The target was an AraC-type DNA-binding protein from Algoriphagus, or possibly one domain of it: MLLLGDRGNSTLRPQKPIDTETEFICSHISEVVKEQKLFLTQRYSINDLSKDTGIPVYKISRAINSCNQTNFNQWINQFRIEEFQVLIEQGYQDQLTLDVIAEKCGFSNRATFISAFKKVKGVTPGVYIKNQMTPIS

The starting design was a 70-residue minibinder: SEEEEREREIREKLEEIARILKSGEKPSREALEEIMAFAKEAAKREPFEIMARIIQSKVRKLLKELEAAQ

The predicted pose of the binder on its target:
């Protein structure tokens, strides 16, 4: 509805209401990705999600941008980082390298994994694990 | 017009259904079956196809959950 707001972001209005369809899509795609663990698939794309849900790519992209203020790649990587944390809490680093664990979470390369992890946790994976293993005294 | 009014009514009903399904409340089996029937008819109209298909998917899942809870 905003004529000039199409130029890059929603800064024109701090809190434009998200229409019902977009909110419903946000909830639905998150549920599908999480329950079916689609994030574990390496190189899982927005086109793949479109095929899996029957929702056009532009509506998926709009939903992720509107509801989560992010893009598809950052959005899907958040699920992968959460899974990584679960595996670390289960002790997988005792038997597997971090690269292997990240691969199990759906990351196809180290650079993408480290970048995504820093964005979500604020520190590198190595620092994160070291801090978690050190008792707070 | 009559067509515009009909589409407005369909949109309002779909939005109500979406609110119910988001709320975490669990509709009765009878309510879920009514929602399914409505969503199937609404999906035949292009403006509502996507939302109606998502509703059908969610209702189908809830019906399966009710069956599994026995």
């Amino acid at each position: 509805m905003l004529l000039l707001g199409d130029r890059g972001n929603s800064t024109l209005r701090p809190q434009k209401p998200i229409d019902t369809e977009t909110e419903f899509i946000c909830s639905h795609i998150s549920e599908v990705v999480k329950e079916q663990k689609l994030f574990l698939t390496q190189r899982y794309s927005i086109n793949d999600l479109s095929k899996d849900t029957g929702i056009p790519v532009y509506k998926i992209s709009r939903a992720i941008n509107s509801c989560n203020q992010t893009n598809f790649n950052q959005w899907i990587n958040q699920f992968r980082i959460e899974e990584f944390q679960v595996l670390i809490e289960q002790g997988y680093q005792d038997q597997l390298t971090l690269d292997v664990i990240a691969e199990k979470c759906g990351f196809s390369n180290r650079a993408t994994f480290i970048s995504a992890f820093k964005k979500v946790k604020g520190v590198t994976p190595g620092v994160y694990i070291k801090n978690q293993m050190t008792p707070i005294s | 017009s009559e067509e515009e009014e009909r589409e407005r009514e369909i949109r309002e009903k779909l939005e109500e259904i979406a609110r119910i399904l988001k709320s975490g409340e669990k509709p009765s089996r009878e309510a879920l079956e009514e929602i399914m029937a409505f969503a199937k008819e609404a999906a035949k109209r292009e403006p509502f196809e996507i939302m109606a298909r998502i509703i059908q998917s969610k209702v189908r899942k809830l019906l399966k959950e009710l069956e599994a809870a026995q």

The site lay along a target helix carrying T20, E21, F24, H28, E31 and E35, with the target's I55, P56 and K59 to one side. Binder helices 1 and 3 closed around F24, and helix 3 reached on to the acidic pair E31 and E35. Nothing here was measured: every structure and every effect on binding came from a model.

Each mutant was built on, and compared with, the best design so far, called the incumbent. All mutations were in the binder.

## Mutant 1: A18V

A18, on binder helix 1, rested against the target's F24. Valine was predicted to leave the stability of the complex about the same, and was not kept. It reached the target's T20 as well as F24, but helix 3 gave up some packing, which may have cancelled the gain.

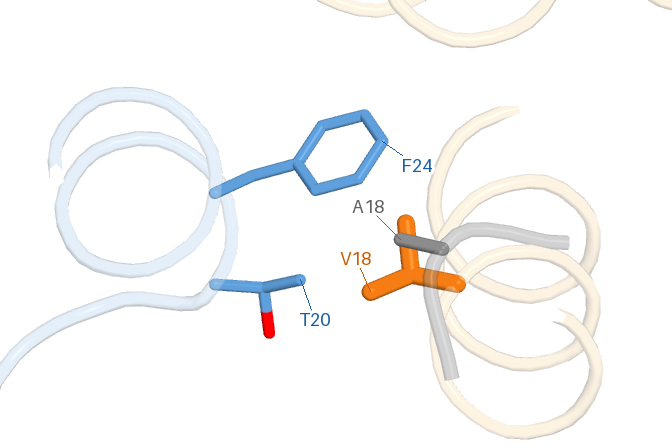
A18V beside the target's T20 and F24, with the old side chain in gray, the new one in orange and target residues in blue. Here and below, any dashes link polar atoms that lie close in one sampled model; only those that persist from model to model count as bonds in the text.

## Mutant 2: I54L

The binder's I54, on helix 3, sat among the target's F24, H28 and I55. Swapping it for its isomer made no real difference to predicted stability, so isoleucine stayed. Leucine held those contacts and added the target's I25, while the binder's M51 lost F24 and K58 lost H28. Either aliphatic shape seemed acceptable.

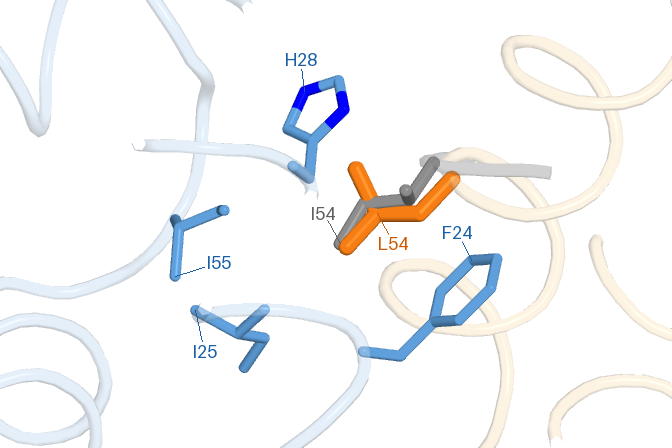
I54L among the target's F24, I25, H28 and I55.

## Mutant 3: I50L+K58E

On helix 3, I50 packed against the target's I55, P56 and K59, while K58 lay across F24 and H28 and formed a salt bridge with E31. Together the mutations were predicted to destabilize the complex severely, and were discarded. No reliable binding mode emerged. Glutamate facing E31 could have been repulsive, but the leucine might also have been responsible.

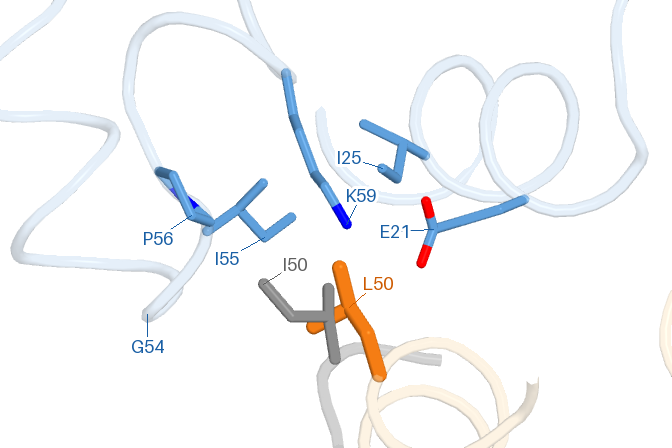
I50L near the target's I25, I55, P56 and K59.

## Mutant 4: K61E

Farther along helix 3, K61 formed salt bridges with the target's E31 and E35. Reversing its charge was predicted to destabilize the complex. The new glutamate sat close to E31, probably turning attraction into repulsion, and the binder's K58 slipped off F24 and H28. Lysine was retained.

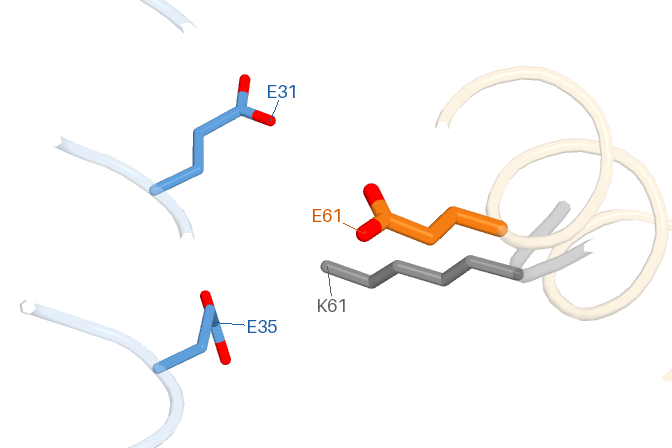
K61E opposite the target's E31 and E35.

## Mutant 5: I55K

The binder's own I55, on helix 3, packed against the target's F24. With lysine there, the prediction was a large destabilization, and the mutant was dropped. The model could not place the binder with confidence, plausibly because a charge is costly to bury beside an aromatic ring and other hydrophobic side chains.

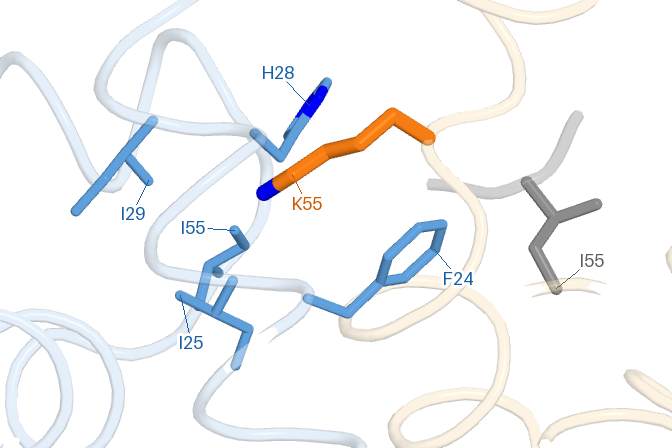
The binder's I55K, overlaid on the earlier pose near the target's F24, I25 and H28.

## Mutant 6: E15N+I54F

E15, on helix 1, touched the target's T20, and I54 nestled against the target's F24, H28 and I55. This pair was predicted to destabilize the complex greatly and went no further. The docking became uncertain. Phenylalanine may have been too bulky for a space that took leucine, though asparagine, a poor helix former, could have contributed.

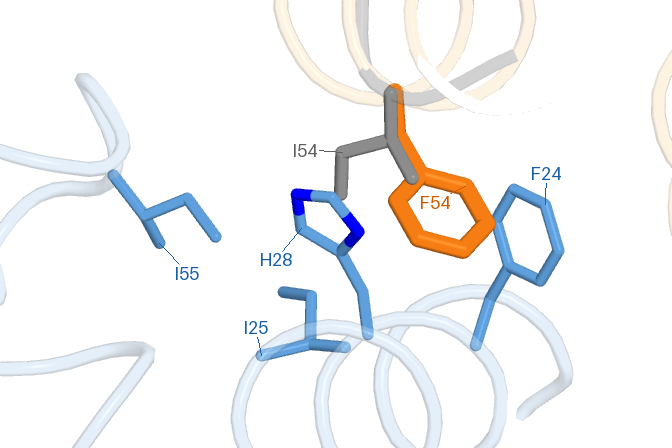
I54F, overlaid on the earlier pose among the target's F24, I25, H28 and I55.

## Mutant 7: I50Y

This time I50, the contact for the target's I55, P56 and K59, was changed alone. Tyrosine was predicted to destabilize the complex and was set aside. It still met P56 and K59 but missed the target's I55, suggesting that a large, flat ring fitted this patch less well than a compact branched chain.

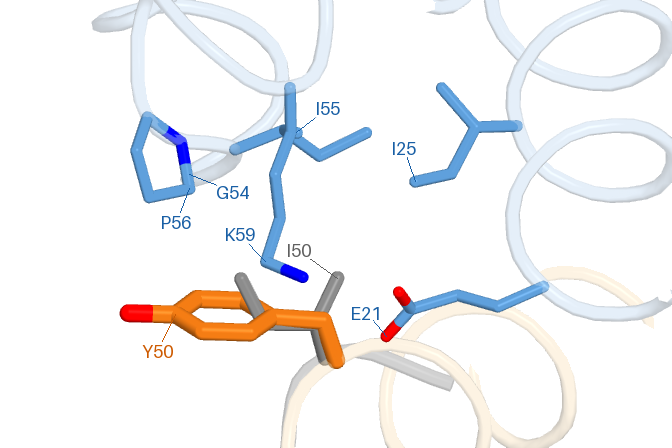
I50Y beside the target's I55, P56 and K59.

## Mutant 8: S57Y

S57, on helix 3, only grazed the target's H28. Here tyrosine was predicted to stabilize the complex, and the mutant became the incumbent. The ring packed against H28, apparently spanning a gap that serine was too short to fill. The binder's I50 and I54 also picked up the target's I25, while I54 lost the target's I55 and K58 let go of H28.

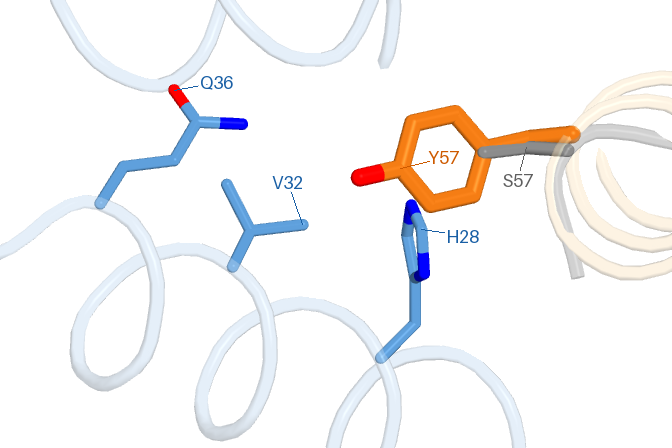
S57Y with the target's H28, V32 and Q36.

## Mutant 9: Y57G

Glycine then replaced the new Y57, which lay against the target's H28. Predicted destabilization followed, so tyrosine remained. G57 made no lasting contact with the target, and the binder's M51, I54 and K61 lost their hold on E21, I25 and E31, respectively. That supported a role for the ring, although glycine may also have loosened the helix.

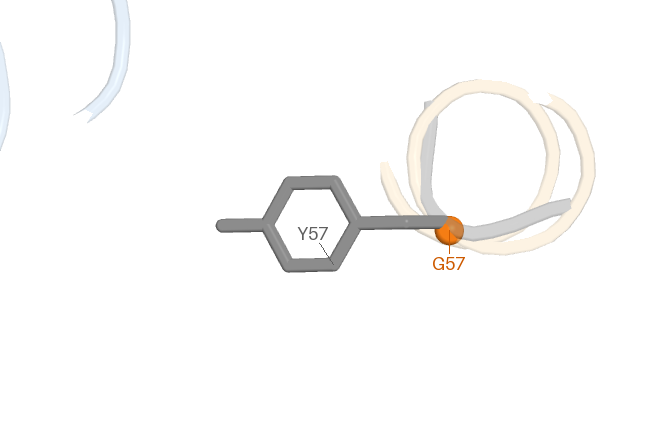
Y57G, with the earlier binder overlaid on the new pose and no target residue near enough to draw.

## Mutant 10: P47H

P47, early in helix 3, just brushed the target's E21. The complex was predicted to be about as stable with histidine, and the incumbent stood. H47 found no consistent partner, so this position probably lay outside the working interface.

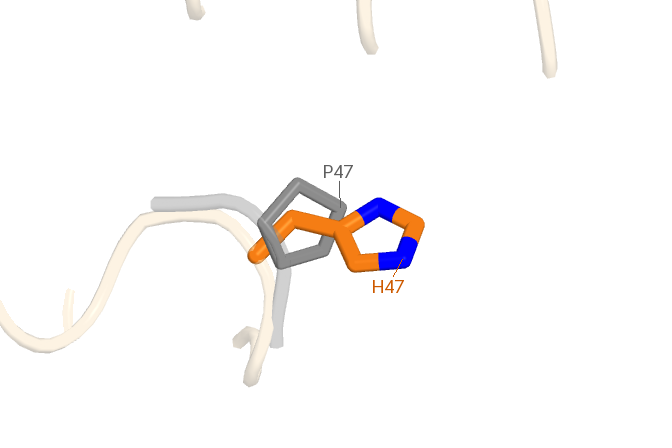
P47H, with no target residue near enough to draw.

## Mutant 11: K61Q

K61, the partner of the target's E31 and E35, was now made neutral. Glutamine was predicted to destabilize the complex and was not adopted. It formed no persistent contact with the target. Taken with K61E, this implied that avoiding repulsion was not enough and that the positive charge itself helped.

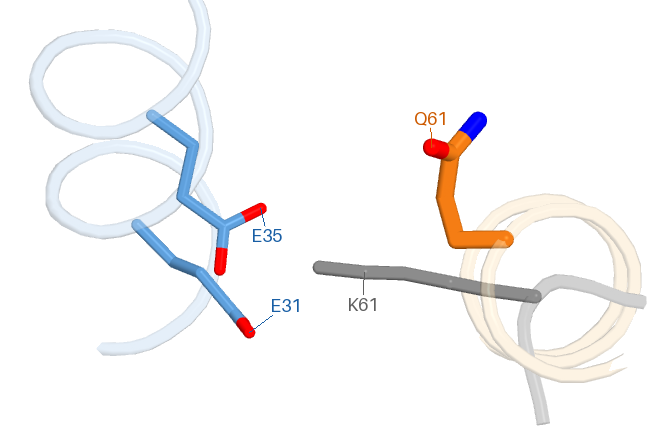
K61Q opposite the target's E31 and E35.

## Mutant 12: I50R

In the incumbent, I50 was tucked against the target's I25, I55 and P56. A sharp destabilization was predicted for arginine, which was rejected. The binder no longer settled into a convincing position. A long, charged side chain was probably a poor match for this nonpolar patch, especially with the target's K59 nearby.

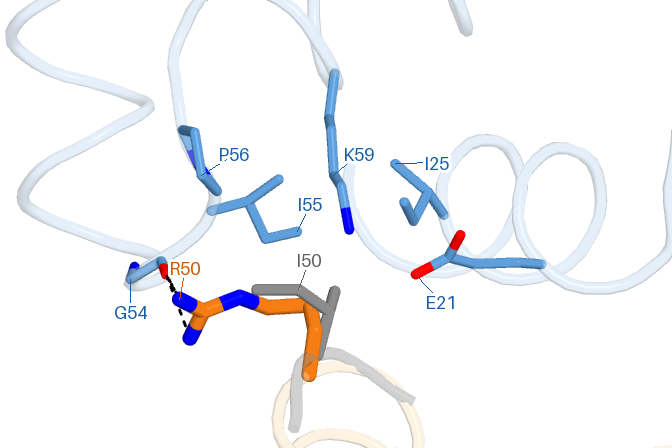
I50R near the target's I25, I55, P56 and K59.

## Mutant 13: I50M+K58G

These mutations replaced I50, on that same patch, and K58, which touched the target's F24 and paired with E31. The combination was predicted to be strongly destabilizing, leaving the incumbent in place. No dependable pose was found. Methionine is more flexible than isoleucine, and glycine removes a side chain while weakening a helix, so either or both could have mattered.

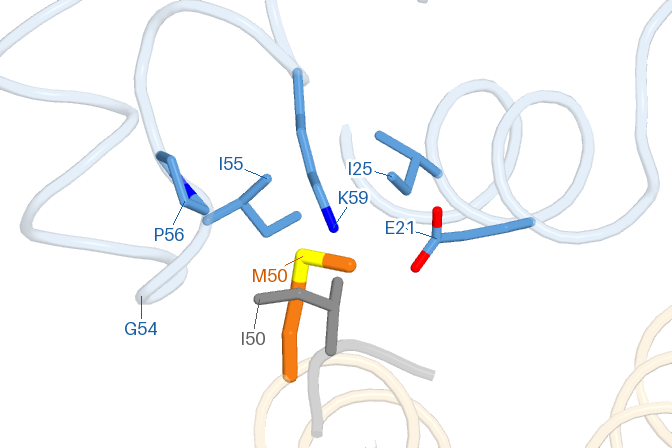
I50M near the target's I25, I55, P56 and K59.

## Mutant 14: A18K+K58N

A18 touched the target's F24 from helix 1, and K58 met F24 and E31 from helix 3. Changing both was predicted to stabilize the complex, and both mutations were carried forward.

K18 packed along F24 and hydrogen-bonded to the target's S27 and the backbone of E23, while N58 kept only a glancing contact with E31. Elsewhere, the binder's Y57 and E15 gained hydrogen bonds to Q36 and T20, respectively, and I50 lost P56. Lysine's nonpolar stem and polar tip looked well suited to position 18, but the credit could not be divided. The K58 salt bridge was evidently dispensable in this setting.

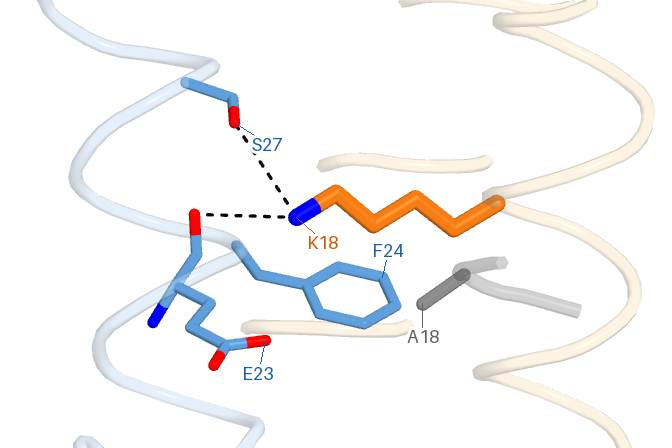
A18K beside the target's E23, F24 and S27.

## Mutant 15: K18I

Isoleucine next took the place of K18, which lay along the target's F24 and bonded to S27 and E23. The mutation was predicted to destabilize the complex heavily, so lysine stayed. I18 still touched F24, but the hydrogen bonds vanished and the binder's M51 lost T20. As with valine earlier, hydrophobic bulk alone seemed insufficient; lysine's reach and charged tip were likely what counted.

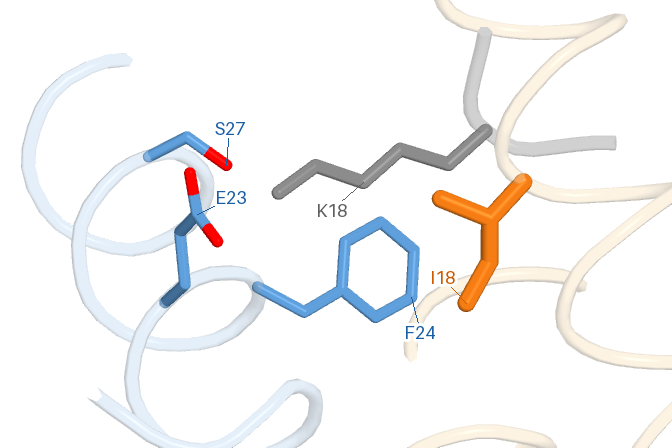
K18I beside the target's E23, F24 and S27.

## Mutant 16: E15K

E15 both packed against the target's T20 and hydrogen-bonded to it. The charge reversal was predicted to stabilize the complex, making this the new incumbent. K15 kept only the packing, and the binder's K18 lost its bond to the E23 backbone, so the contacts did not explain the gain. A positive charge may simply have suited a target helix bearing E21 and E23.

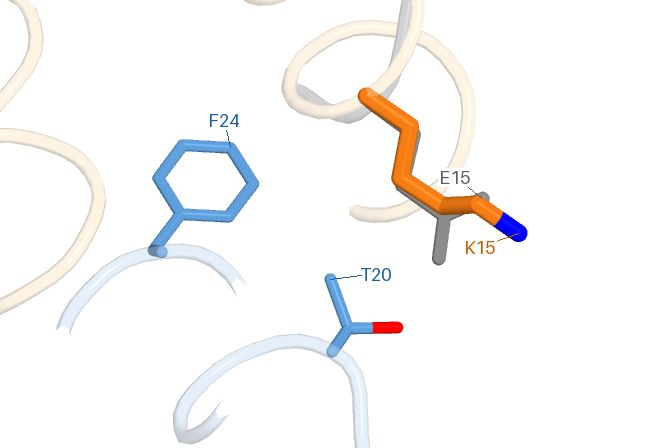
E15K near the target's T20 and F24.

## Mutant 17: M51K+I54R

On helix 3, M51 covered the target's T20, E21 and F24, and I54 met F24, I25 and H28. Making both basic was predicted to destabilize the complex drastically, and neither mutation was kept. The model gave no trustworthy arrangement of the chains. Burying charge around F24 was the likely problem, though the separate costs remained unknown.

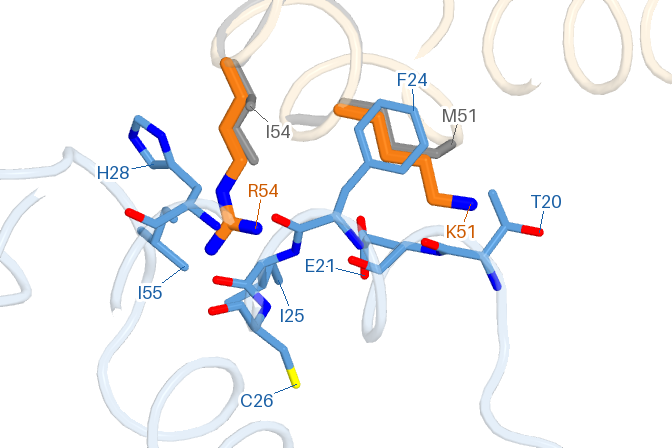
M51K+I54R, overlaid on the earlier pose near the target's T20, E21, F24, I25 and H28.

## Mutant 18: I50V+I55L

The binder's I50 now contacted the target's I25, I55 and K59, and the binder's I55 still touched F24. These conservative swaps were predicted to destabilize the complex substantially and were abandoned.

V50 no longer reached K59, and L55 had no steady partner on the target. Helix 1 rearranged its contacts too: L14 and K15 met F24, K15 left T20, and K18 took over a salt bridge to E31 that the binder's K22 had been making. Small changes of shape had apparently shifted the whole fit, though neither could be singled out.

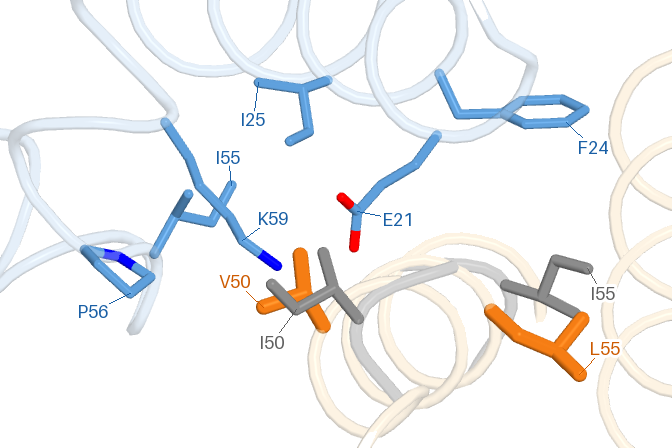
I50V+I55L with the target's F24, I25, I55 and K59.

## Mutant 19: L14I

L14, on helix 1, sat at the very edge of the target's F24. Isoleucine was predicted to destabilize the complex, and the incumbent held. I14 packed more fully against F24, but the binder's R11 came away from T20. Its branching close to the backbone may have nudged helix 1 out of position.

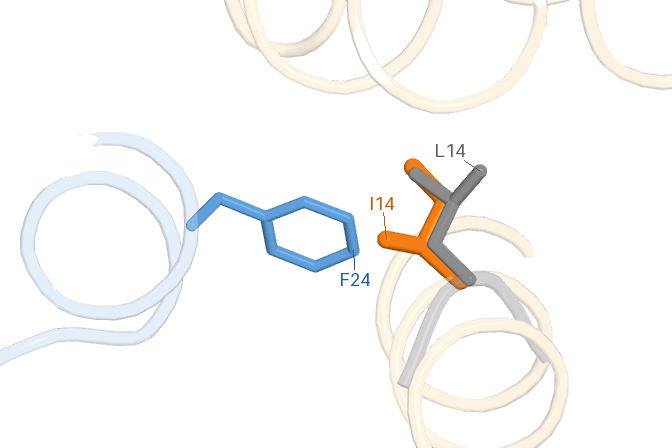
L14I beside the target's F24.

## The best design

Mutant 16, carrying E15K+A18K+S57Y+K58N, finished as the best design. It was predicted to stabilize the complex greatly relative to the start, with a confidently modelled interface.

Its sequence was: SEEEEREREIREKLKEIKRILKSGEKPSREALEEIMAFAKEAAKREPFEIMARIIQYNVRKLLKELEAAQ

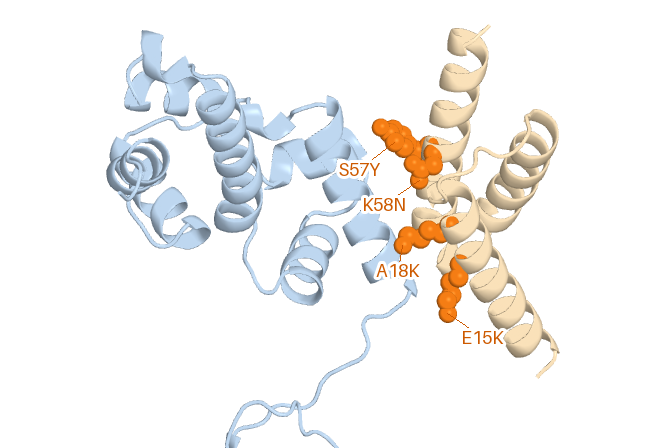
The final complex, with the target in pale blue, the binder in pale orange and the mutated side chains as orange spheres.

## What this target wants

The predictions favored a hydrophobic center over the target's F24, I25 and I55, supplied by binder positions 50, 51, 54 and 55. Isoleucine did best at 50, isoleucine or leucine served at 54, and M51 and I55 completed the cover on F24. Beside this center, they favored tyrosine at 57, lying against the target's H28 and V32 and hydrogen-bonding to Q36.

Around the rim they favored lysines: at binder position 61 for the target's E31 and E35, at 18 to run along F24 and reach S27, and at 15 near T20. The binder's K22 and R11 also met E31 and T20, respectively, but were never varied.

The predictions argued against charged residues in the center, a bulky ring at 50, glycine at 57, isoleucine at 14 or 18, and an acidic or neutral replacement at 61. Even conservative changes in the center could be costly in combination, and an extra contact with F24 did not by itself improve predicted binding.